The target is the ribulose bisphosphate carboxylase small subunit from Cyanidioschyzon merolae.

Target sequence: MRVTQGTFCYLPDLTDEQIRKQIQYAINQGWAVSVEYTDDPHPRNSYWEMWGLPLFDVKDPATIMFEVQECRKQFPNHYIKVLAFNSTKGIESTALSFIVNRPANEPGFVLRRIESNDRVQRYQIHSYATEKPEGSRY

Starting antibody Fv, with the heavy (HC) and light (LC) chains each numbered sequentially: VH: QVQLVQSGAEVKKPGASVKVSCKAFGYTFTDYVIHWVRQAPGQGLEWVGWIYPKIGKPRYAQKFQGRVTMTRDTSISTAYMELSRLRSDDTAVYYCARQLGYPSSPAIAYWGQGTMVTVSS VL: DIQMTQSPSSVSASVGDRVTIACQASQSIYIYLNWYQQRPGKAPQLLIYKISTLHSGVPSRFSGSGSGTDFTLTINSLQPEDFATYYCQQGTITTSTFGGGTKLEIK

The predicted pose of the binder on its target:
């Protein structure tokens, strides 16, 4: 089963078993797999750092899980995602992407309730980036 | 078929910099990682870092972070390693070497002839 | 950085002997263990990658084994051309480290 997680929605965190199954799906498609990380999860952040090199022609999901675990050790307070993409026909767009690590303390997106005099409730979406995580990148 | 040809020997004084070149032949230069490995006289092998020519992004051993710069020129299929603030213990043969396969096999299979760098006052 | 410890640092053996060389990583390195042979005055040559896979052209008397942190290179029935220095190497997609080397000498 293919799972693609975009920006910070209310989807449940994947267990390592679920992550391994997603990786197996990507391997079965013959896709290349990359691990990326960032300390700024804002949806406009297109500058995730690459963990090492993309892995091509992987046959065993344990190979990817090893890299995920090593990235978690070094960047435990970063968001880490796994991407898979088809590199064979010059098509390098992401085919699969999902989060494999979240910081223990993440504000994420919040709904801020604005109360009015007429008992009408209003909501604003405040992104994680308004709390200045690590400079301004967008 | 695959061949890596390195620049010639260098003699440098402490505090100087050295830039070693590595020209690749017989394969698509941008498809394979280039490693740099050094060996002091009578000593073992020491990994310095790698560069992936397709994107030009390097990775360095912690020991060399801040003193080494790896670059490439894809138009002439050449990788470069520059080591700055040279010390006498930087005296070594410096090898460039190509990775065996594209990233899923990080073993180092094809070695250049080596470049002797001597750092003496 | 991951440290790689080789033992012994040197070994003397005769043609026809069986020799084993050990390599230990400071943490688990999964399958990212490679072996190299270096003859005097020459660049290293890849022998074995992914713990046990022989590189093209390497004689079957060479074999590798191990897992996790502990690895061995075995040479069955030594030949005269096998007297050289042997290195293990961990090489993940991020970084790499060589062992200190094992010099194999004629007894």
């Amino acid at each position: 089963m293919r799972v693609t997680q975009g920006t910070f929605c209310y989807l449940p965190d994947l267990t390592d078993e679920q992550i391994r199954k997603q990786i197996q799906y990507a391997i079965n498609q013959g896709w290349a797999v990359s691990v990326e990380y960032t300390d700024d999860p804002h949806p406009r952040n297109s500058y995730w750092e690459m963990w090492g090199l993309p892995l091509f022609d992987v046959k065993d999901p344990a190979t990817i899980m090893f890299e995920v675990q090593e990235c978690r050790k070094q960047f435990p307070n970063h968001y880490i995602k796994v991407l898979a993409f088809n590199s064979t026909k010059g098509i390098e767009s992401t085919a699969l992407s999902f989060i494999v690590n979240r910081p223990a303390n993440e504000p994420g997106f919040v709904l801020r309730r604005i109360e009015s005099n007429d008992r009408v409730q209003r909501y604003q979406i405040h992104s994680y980036a308004t709390e200045k995580p690590e400079g301004s990148r967008y | 078929q695959v061949q890596l040809v390195q620049s010639g020997a260098e003699v440098k004084k402490p505090g100087a910099s050295v830039k070693v070149s590595c020209k690749a032949f017989g394969y698509t230069f941008t498809d394979y990682v280039i490693h740099w490995v050094r060996q002091a006289p009578g000593q073992g092998l020491e990994w310095v870092g790698w560069i992936y020519p397709k994107i030009g992004k390097p990775r360095y051993a912690q020991k060399f972070q801040g003193r080494v710069t790896m670059t490439r020129d894809t138009s002439i299929s050449t990788a470069y390693m520059e080591l700055s603030r040279l010390r006498s213990d930087d005296t070594a043969v410096y090898y460039c070497a190509r990775q065996l396969g594209y990233p899923s096999s990080p073993a180092i299979a094809y070695w250049g002839q080596g470049t002797m760098v001597t750092v003496s006052s | 950085d991951i440290q790689m410890t080789q033992s012994p640092s040197s070994v003397s053996a005769s043609v026809g002997d069986r020799v084993t060389i050990a390599c230990q990583a400071s943490q688990s390195i999964y399958i990212y263990l490679n072996w190299y042979q270096q003859r005097p005055g020459k660049a290293p040559q890849l022998l074995i990658y992914k713990i046990s896979t022989l590189h093209s052209g390497v004689p079957s008397r060479f074999s590798g084994s191990g897992s996790g942190t502990d690895f061995t290179l075995t040479i069955n029935s030594l030949q005269p051309e096998d007297f050289a220095t042997y290195y293990c190497q961990q090489g993940t997609i991020t970084t790499s480290t060589f062992g200190g080397g094992t010099k194999l000498e004629i007894k």

All structures and outcomes are computed rather than measured, with each effect reflecting how a structure prediction model rates the interface.

The first variant makes the edit LC I93P in the starting design, which serves as the template until a variant improves on it. LC I93, in CDR-L3, rests against target loop residues G52, L53 and L55 and helix residue E67. The edit is predicted to weaken binding. The model cannot place this variant reliably, so its contacts are unknown. Proline may lack the reach to span loop and helix as isoleucine does.

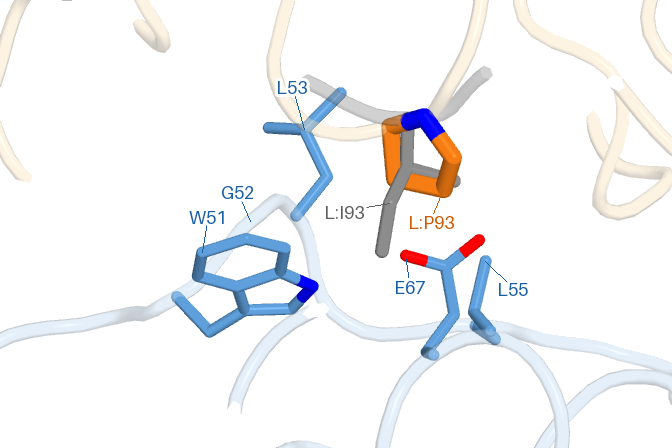
LC I93P beside target W51, G52, L53, L55 and E67, with the old side chain in gray, the new one in orange and target residues in blue. These views use one predicted model apiece and draw its polar contacts as dashes; the description keeps to bonds found in a majority of the models.

LC Y32K replaces a CDR-L1 tyrosine that lies against target F66 and hydrogen-bonds to target E67. Predicted binding is much weaker, and no dependable pose emerges. Lysine could in principle pair with the glutamate, but a flexible, charged chain is probably a poor substitute for a ring that covers F66 while holding a hydroxyl toward E67.

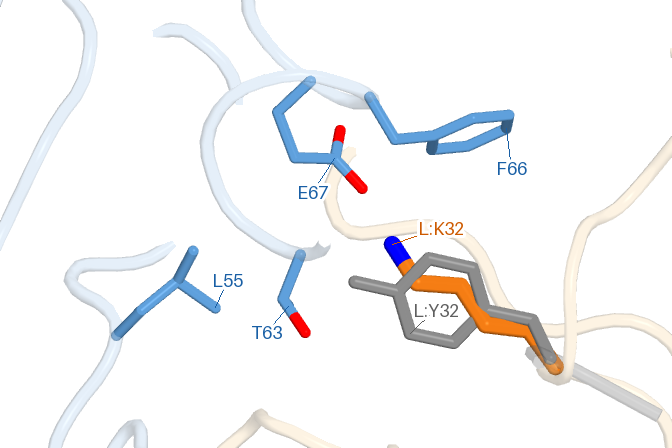
LC Y32K with target L55, T63, F66 and E67.

LC T94F alters the CDR-L3 threonine that touches target W51 and G52. This variant is predicted to bind more weakly than the template. Its placement is uncertain, but a phenyl ring may be too bulky for a position so close to the target backbone.

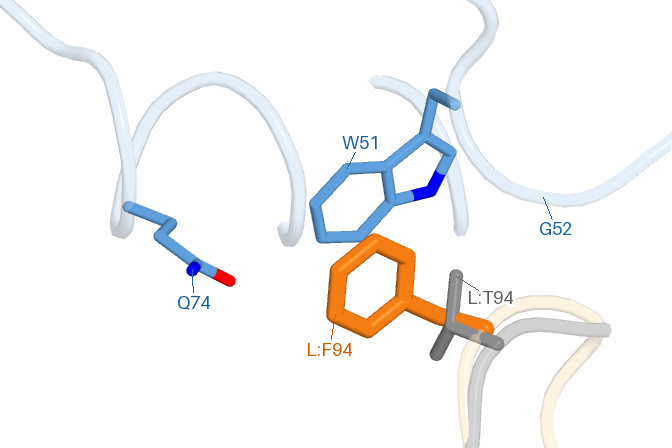
LC T94F near target W51, G52 and Q74.

LC I93G removes the side chain that meets target G52, L53, L55 and E67. The edit is predicted to be strongly deleterious, and the model settles on no clear binding mode. Glycine presumably leaves the target leucines uncovered and loosens CDR-L3, which would explain why it costs more than proline.

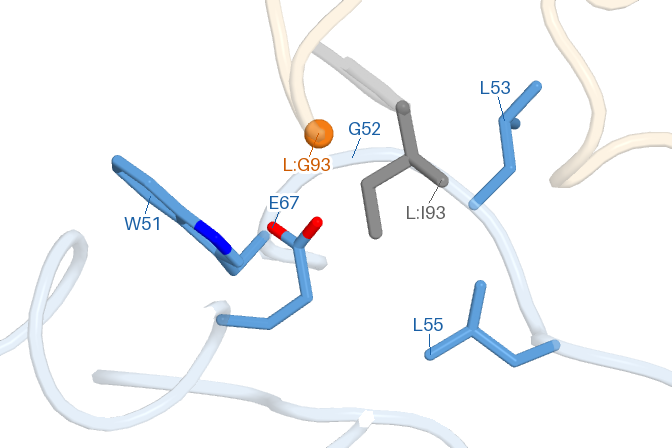
LC I93G among target W51, G52, L53, L55 and E67.

The next variant is HC K57R + HC Y102R + HC P103E + LC I93P. In the template, HC K57 of CDR-H2 only grazes target E49. In CDR-H3, HC Y102 contacts target F56, and HC P103 contacts L53 and F56. LC I93 spans the target's loop and helix. By the model, the combination is less likely to bind. There is no trustworthy pose to inspect. LC I93P is unfavorable alone and may account for the loss, while the effects of the HC edits cannot be separated.

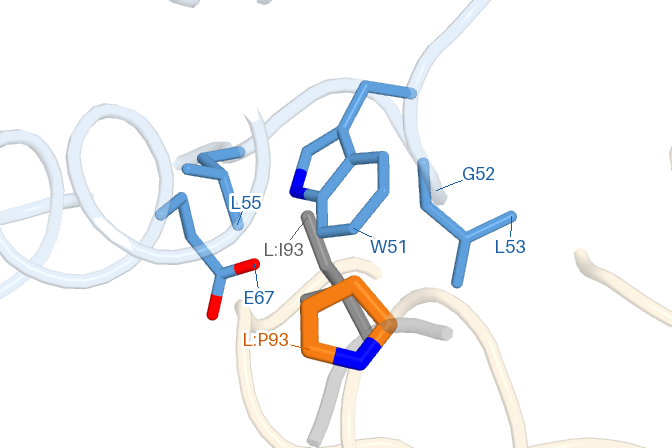
LC I93P, from the combined variant, with target W51, G52, L53, L55 and E67.

HC P103N exchanges the proline lying against target L53 and F56 for a small polar residue. The edit is predicted to be neutral and is not kept. Asparagine retains both contacts and also touches target P54, hydrogen-bonding to its backbone. HC K57 and HC S104 gain bonds to the target backbone, but HC V33 leaves target L53 and LC Y30 loses a hydrogen bond to target T63. The gains and losses may simply cancel.

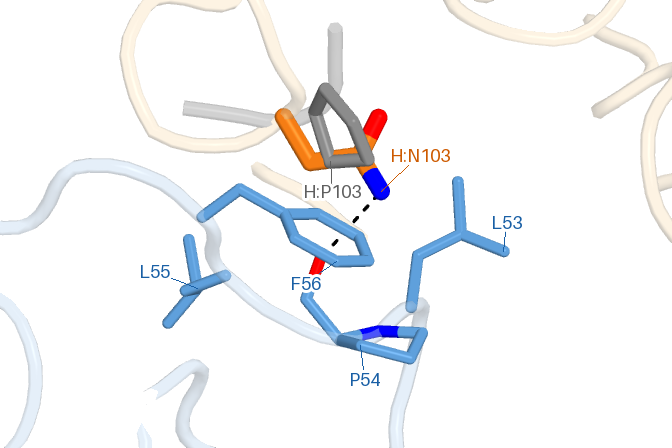
HC P103N alongside target L53, P54, L55 and F56.

HC Y102P + HC P103N + LC I93M + LC T94V changes CDR-H3 and CDR-L3 together. The original HC pair covers target L53 and F56, and the LC pair covers target W51, G52, L53, L55 and E67. Predicted binding is weaker, with a pose too uncertain to yield contacts. Proline at HC 102 could remove packing against target F56 or distort CDR-H3, but no edit can be singled out.

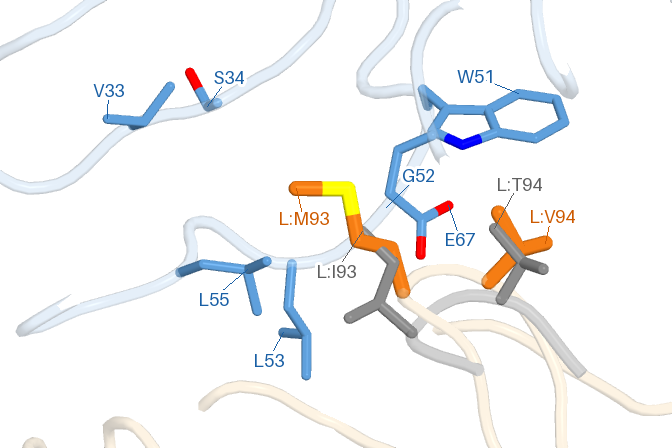
LC I93M + LC T94V with nearby target residues, including W51, G52, L53, L55 and E67.

LC I93W puts the largest aromatic side chain where isoleucine nestles among target G52, L53, L55 and E67. The edit is predicted to weaken binding, and the variant has no well-defined position on the target. Added hydrophobic bulk is apparently not enough, perhaps because the rigid indole cannot adapt to the space.

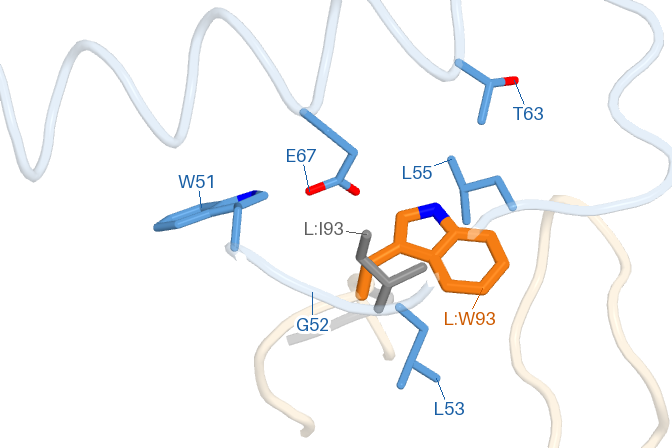
LC I93W with target W51, G52, L53, L55, T63 and E67.

In HC K57Y + HC Y102L + HC S104M + LC I93N, the outgoing lysine brushes target E49, the tyrosine leans on target F56, the serine hydrogen-bonds to that residue's backbone, and the isoleucine bridges loop and helix. Predicted binding is about the same, so the template stays. HC Y57 lies against target M50 and bonds to its backbone, HC L102 keeps the contact with target F56, and HC M104 reaches target D57 and V58. LC N93 retains the isoleucine's partners and adds a hydrogen bond to the target L53 backbone, suggesting that a polar residue of similar size can fit in this setting. Losses, including the serine's bond and the contact of LC T92 with target F66, may offset the gains.

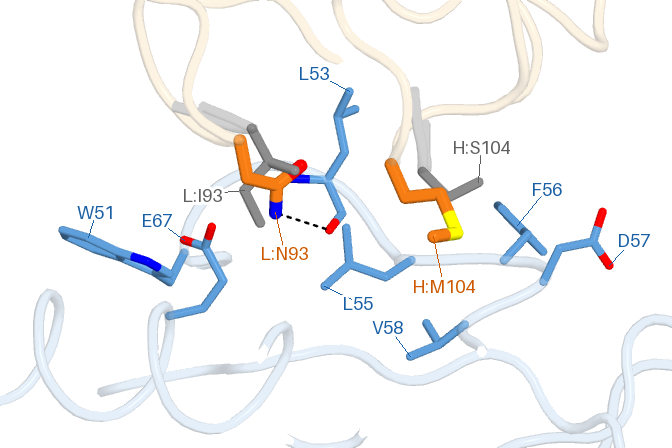
LC I93N + HC S104M with target W51, L53, L55, F56, D57, V58 and E67.

HC W50V shrinks the CDR-H2 tryptophan that presses against target L53. The variant is predicted to bind more weakly. Valine still touches L53, but the antibody shifts: HC Y52 loses target L53, HC P103 loses target F56, and HC D31 ends up near target E92, another negative charge. The broad indole probably helps set the orientation of the whole interface.

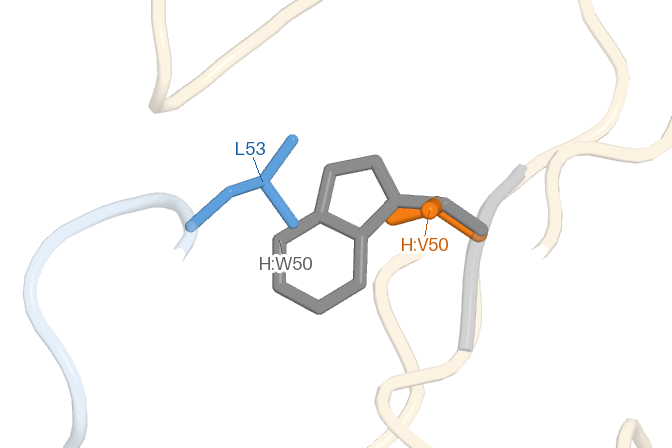
HC W50V at target L53, with the old binder superimposed on the new pose.

Next comes HC Y102R + HC S104P + HC S105F + LC I93P. Beforehand, HC Y102 touches target F56, HC S104 bonds to its backbone, HC S105 has no consistent partner, and LC I93 meets target G52, L53, L55 and E67. Together the edits are predicted to strengthen binding, and this variant becomes the template.

HC R102 stays against target F56 and adds a salt bridge to target D57. HC P104 meets target L55, HC F105 reaches target T63, and the unchanged HC P103 gains a main-chain hydrogen bond with target F56. LC P93 keeps only target E67. Since LC I93P alone is unfavorable, the gain probably comes from the CDR-H3 edits as a group, with consecutive prolines perhaps bracing that loop. Arginine does not guarantee a gain, as the earlier variant containing HC P103E also carries it.

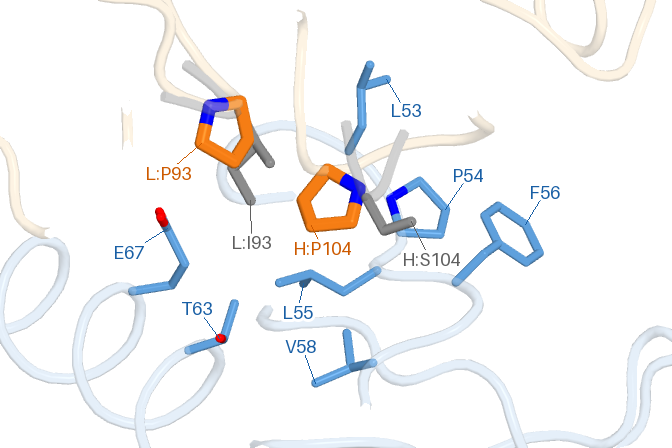
LC I93P + HC S104P with target L53, P54, L55, F56, V58, T63 and E67.

HC Y52F takes the hydroxyl off a CDR-H2 ring that sits against target L53. Predicted binding is slightly stronger, and the edit joins the template. The phenylalanine touches target F56 as well as L53. A wholly nonpolar ring may settle a little more easily against these hydrophobic side chains.

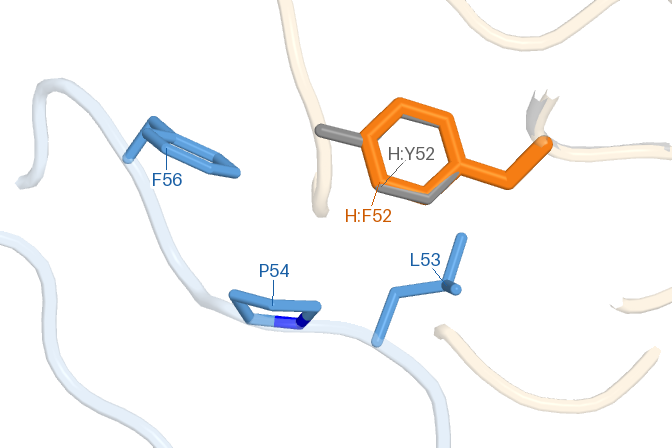
HC Y52F next to target L53, P54 and F56.

HC R102N replaces the arginine that lies along target F56 and pairs with target D57. By the model, this variant is far less likely to bind, and it cannot be positioned with confidence. Asparagine is short and uncharged, so it cannot form the salt bridge and probably covers less of the aromatic ring. This single edit shows how heavily the template's predicted binding depends on the arginine.

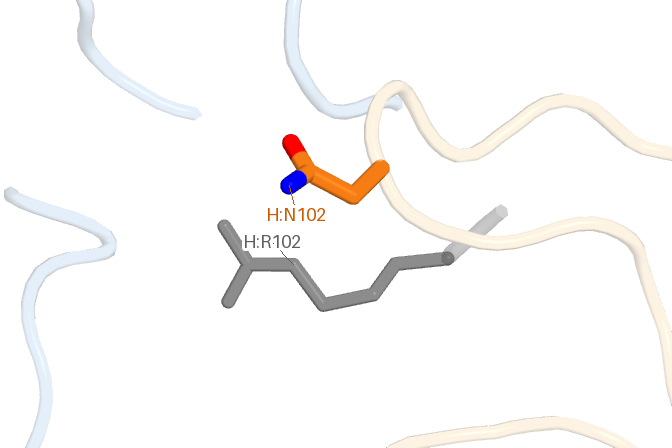
HC R102N, with the old binder superimposed on the new pose and no target residue near enough to draw.

LC P93M edits a proline whose only partner is target E67. The variant is predicted to bind more tightly and takes over as the template. Methionine keeps E67 and recovers target G52, L53 and L55, while HC P104 gains contact with target V58. A flexible, nonpolar chain seems to refill the space that proline leaves open. The comparison is with proline, so it does not show that methionine is preferable to the original isoleucine.

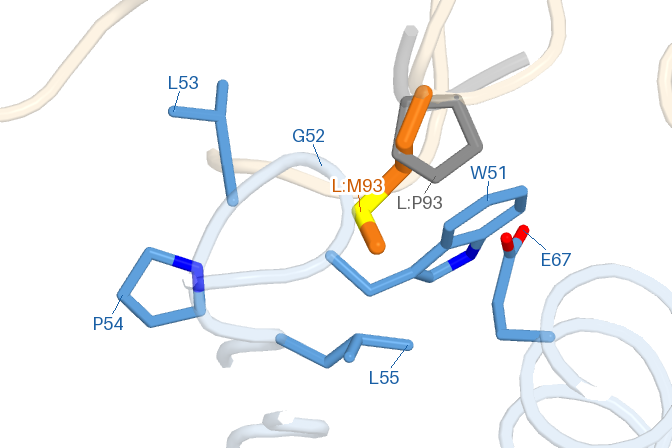
LC P93M among target W51, G52, L53, P54, L55 and E67.

HC P103S + HC P104S + LC M93P + LC T94V removes the CDR-H3 prolines that cover target L53, F56, L55 and V58. It also replaces the methionine between the target's loop and helix, and the threonine beside target W51. The set is predicted to be strongly deleterious. Both serines hydrogen-bond to the target backbone, and LC V94 touches target W51 and G52. However, LC P93 reaches only target L55 and E67, HC F105 leaves target T63, and HC K57 loses the bonds it makes in the template to the backbone of target M50 and G52. The new hydrogen bonds apparently cannot repay the lost packing and loop stiffness, although each edit's share is unknown.

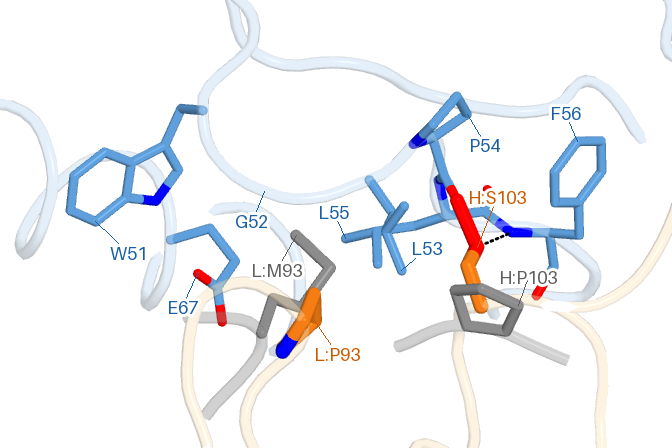
HC P103S + LC M93P with target W51 through F56 and E67.

HC F52Y + HC R102L + HC P104A + LC M93I changes the ring on target L53 and F56, the arginine on target F56 and D57, the proline on target L55 and V58, and the methionine on target G52, L53, L55 and E67. Predicted binding is much weaker. LC I93 keeps the methionine's partners and adds target W51, but HC Y52 touches only target L53, HC L102 only F56 and HC A104 only L55. The salt bridge is gone, as are the hydrogen bonds from HC K57 and HC P103 to the target backbone. Losing the arginine is a plausible main cause, in line with HC R102N, but this variant does not isolate it.

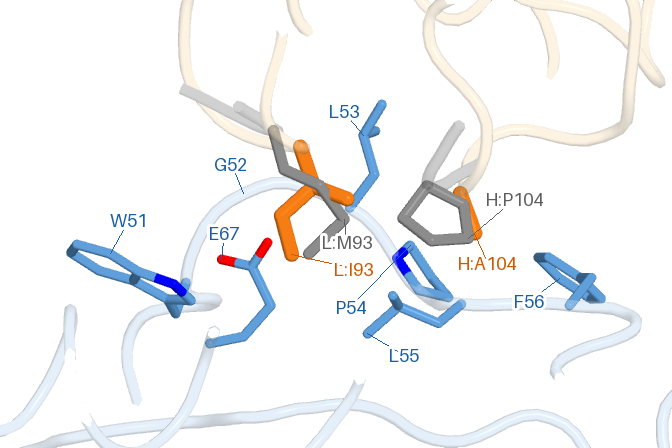
LC M93I + HC P104A with target W51 through F56 and E67.

HC F105T puts a small polar residue in place of the ring that reaches target T63. The edit is predicted to weaken binding. Threonine finds no lasting partner, and LC M93 loses touch with target G52. A large side chain seems necessary to reach the target helix from here, and it may also steady the neighboring contacts.

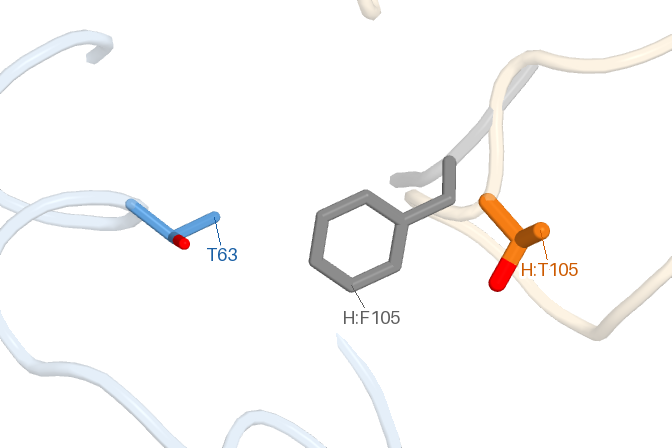
HC F105T near target T63.

The best design overall is the template carrying HC Y52F + HC Y102R + HC S104P + HC S105F + LC I93M. It is predicted to bind far more tightly than the starting design, although confidence in its modelled interface is only moderate.

Final sequence: VH: QVQLVQSGAEVKKPGASVKVSCKAFGYTFTDYVIHWVRQAPGQGLEWVGWIFPKIGKPRYAQKFQGRVTMTRDTSISTAYMELSRLRSDDTAVYYCARQLGRPPFPAIAYWGQGTMVTVSS VL: DIQMTQSPSSVSASVGDRVTIACQASQSIYIYLNWYQQRPGKAPQLLIYKISTLHSGVPSRFSGSGSGTDFTLTINSLQPEDFATYYCQQGTMTTSTFGGGTKLEIK

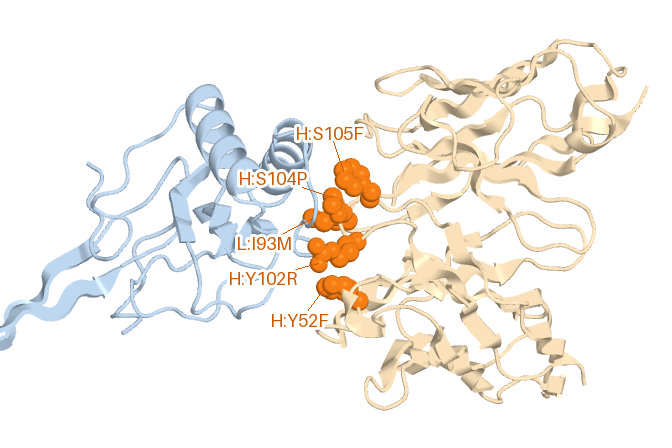
The whole final complex, with the target in pale blue, the binder in pale orange and side chains that differ from the start as orange spheres.

The predictions favor a binder that covers the target's largely hydrophobic loop from M50 to V58 while also holding the helix at T63, F66 and E67. In CDR-H3, they favor arginine at HC 102 to engage target F56 and D57 together, prolines at HC 103 and 104 against the loop, and a large ring at HC 105 to reach target T63. In CDR-H2, they favor tryptophan at HC 50 and, slightly, phenylalanine over tyrosine at HC 52, both on target L53, with HC K57 bonding to the target backbone.

On the light chain, LC Y30 and LC Y32 carry the modelled contacts with the helix, though only LC Y32 is tested by an edit. LC 93 is best served by a medium-sized side chain such as methionine or isoleucine that spans loop and helix, and LC 94 by a small one such as threonine. The predictions argue against glycine, proline or tryptophan at LC 93, phenylalanine at LC 94, lysine at LC 32, and smaller replacements for HC W50, HC R102 or HC F105. They also give little reason to trade nonpolar packing for extra hydrogen bonds to the target backbone.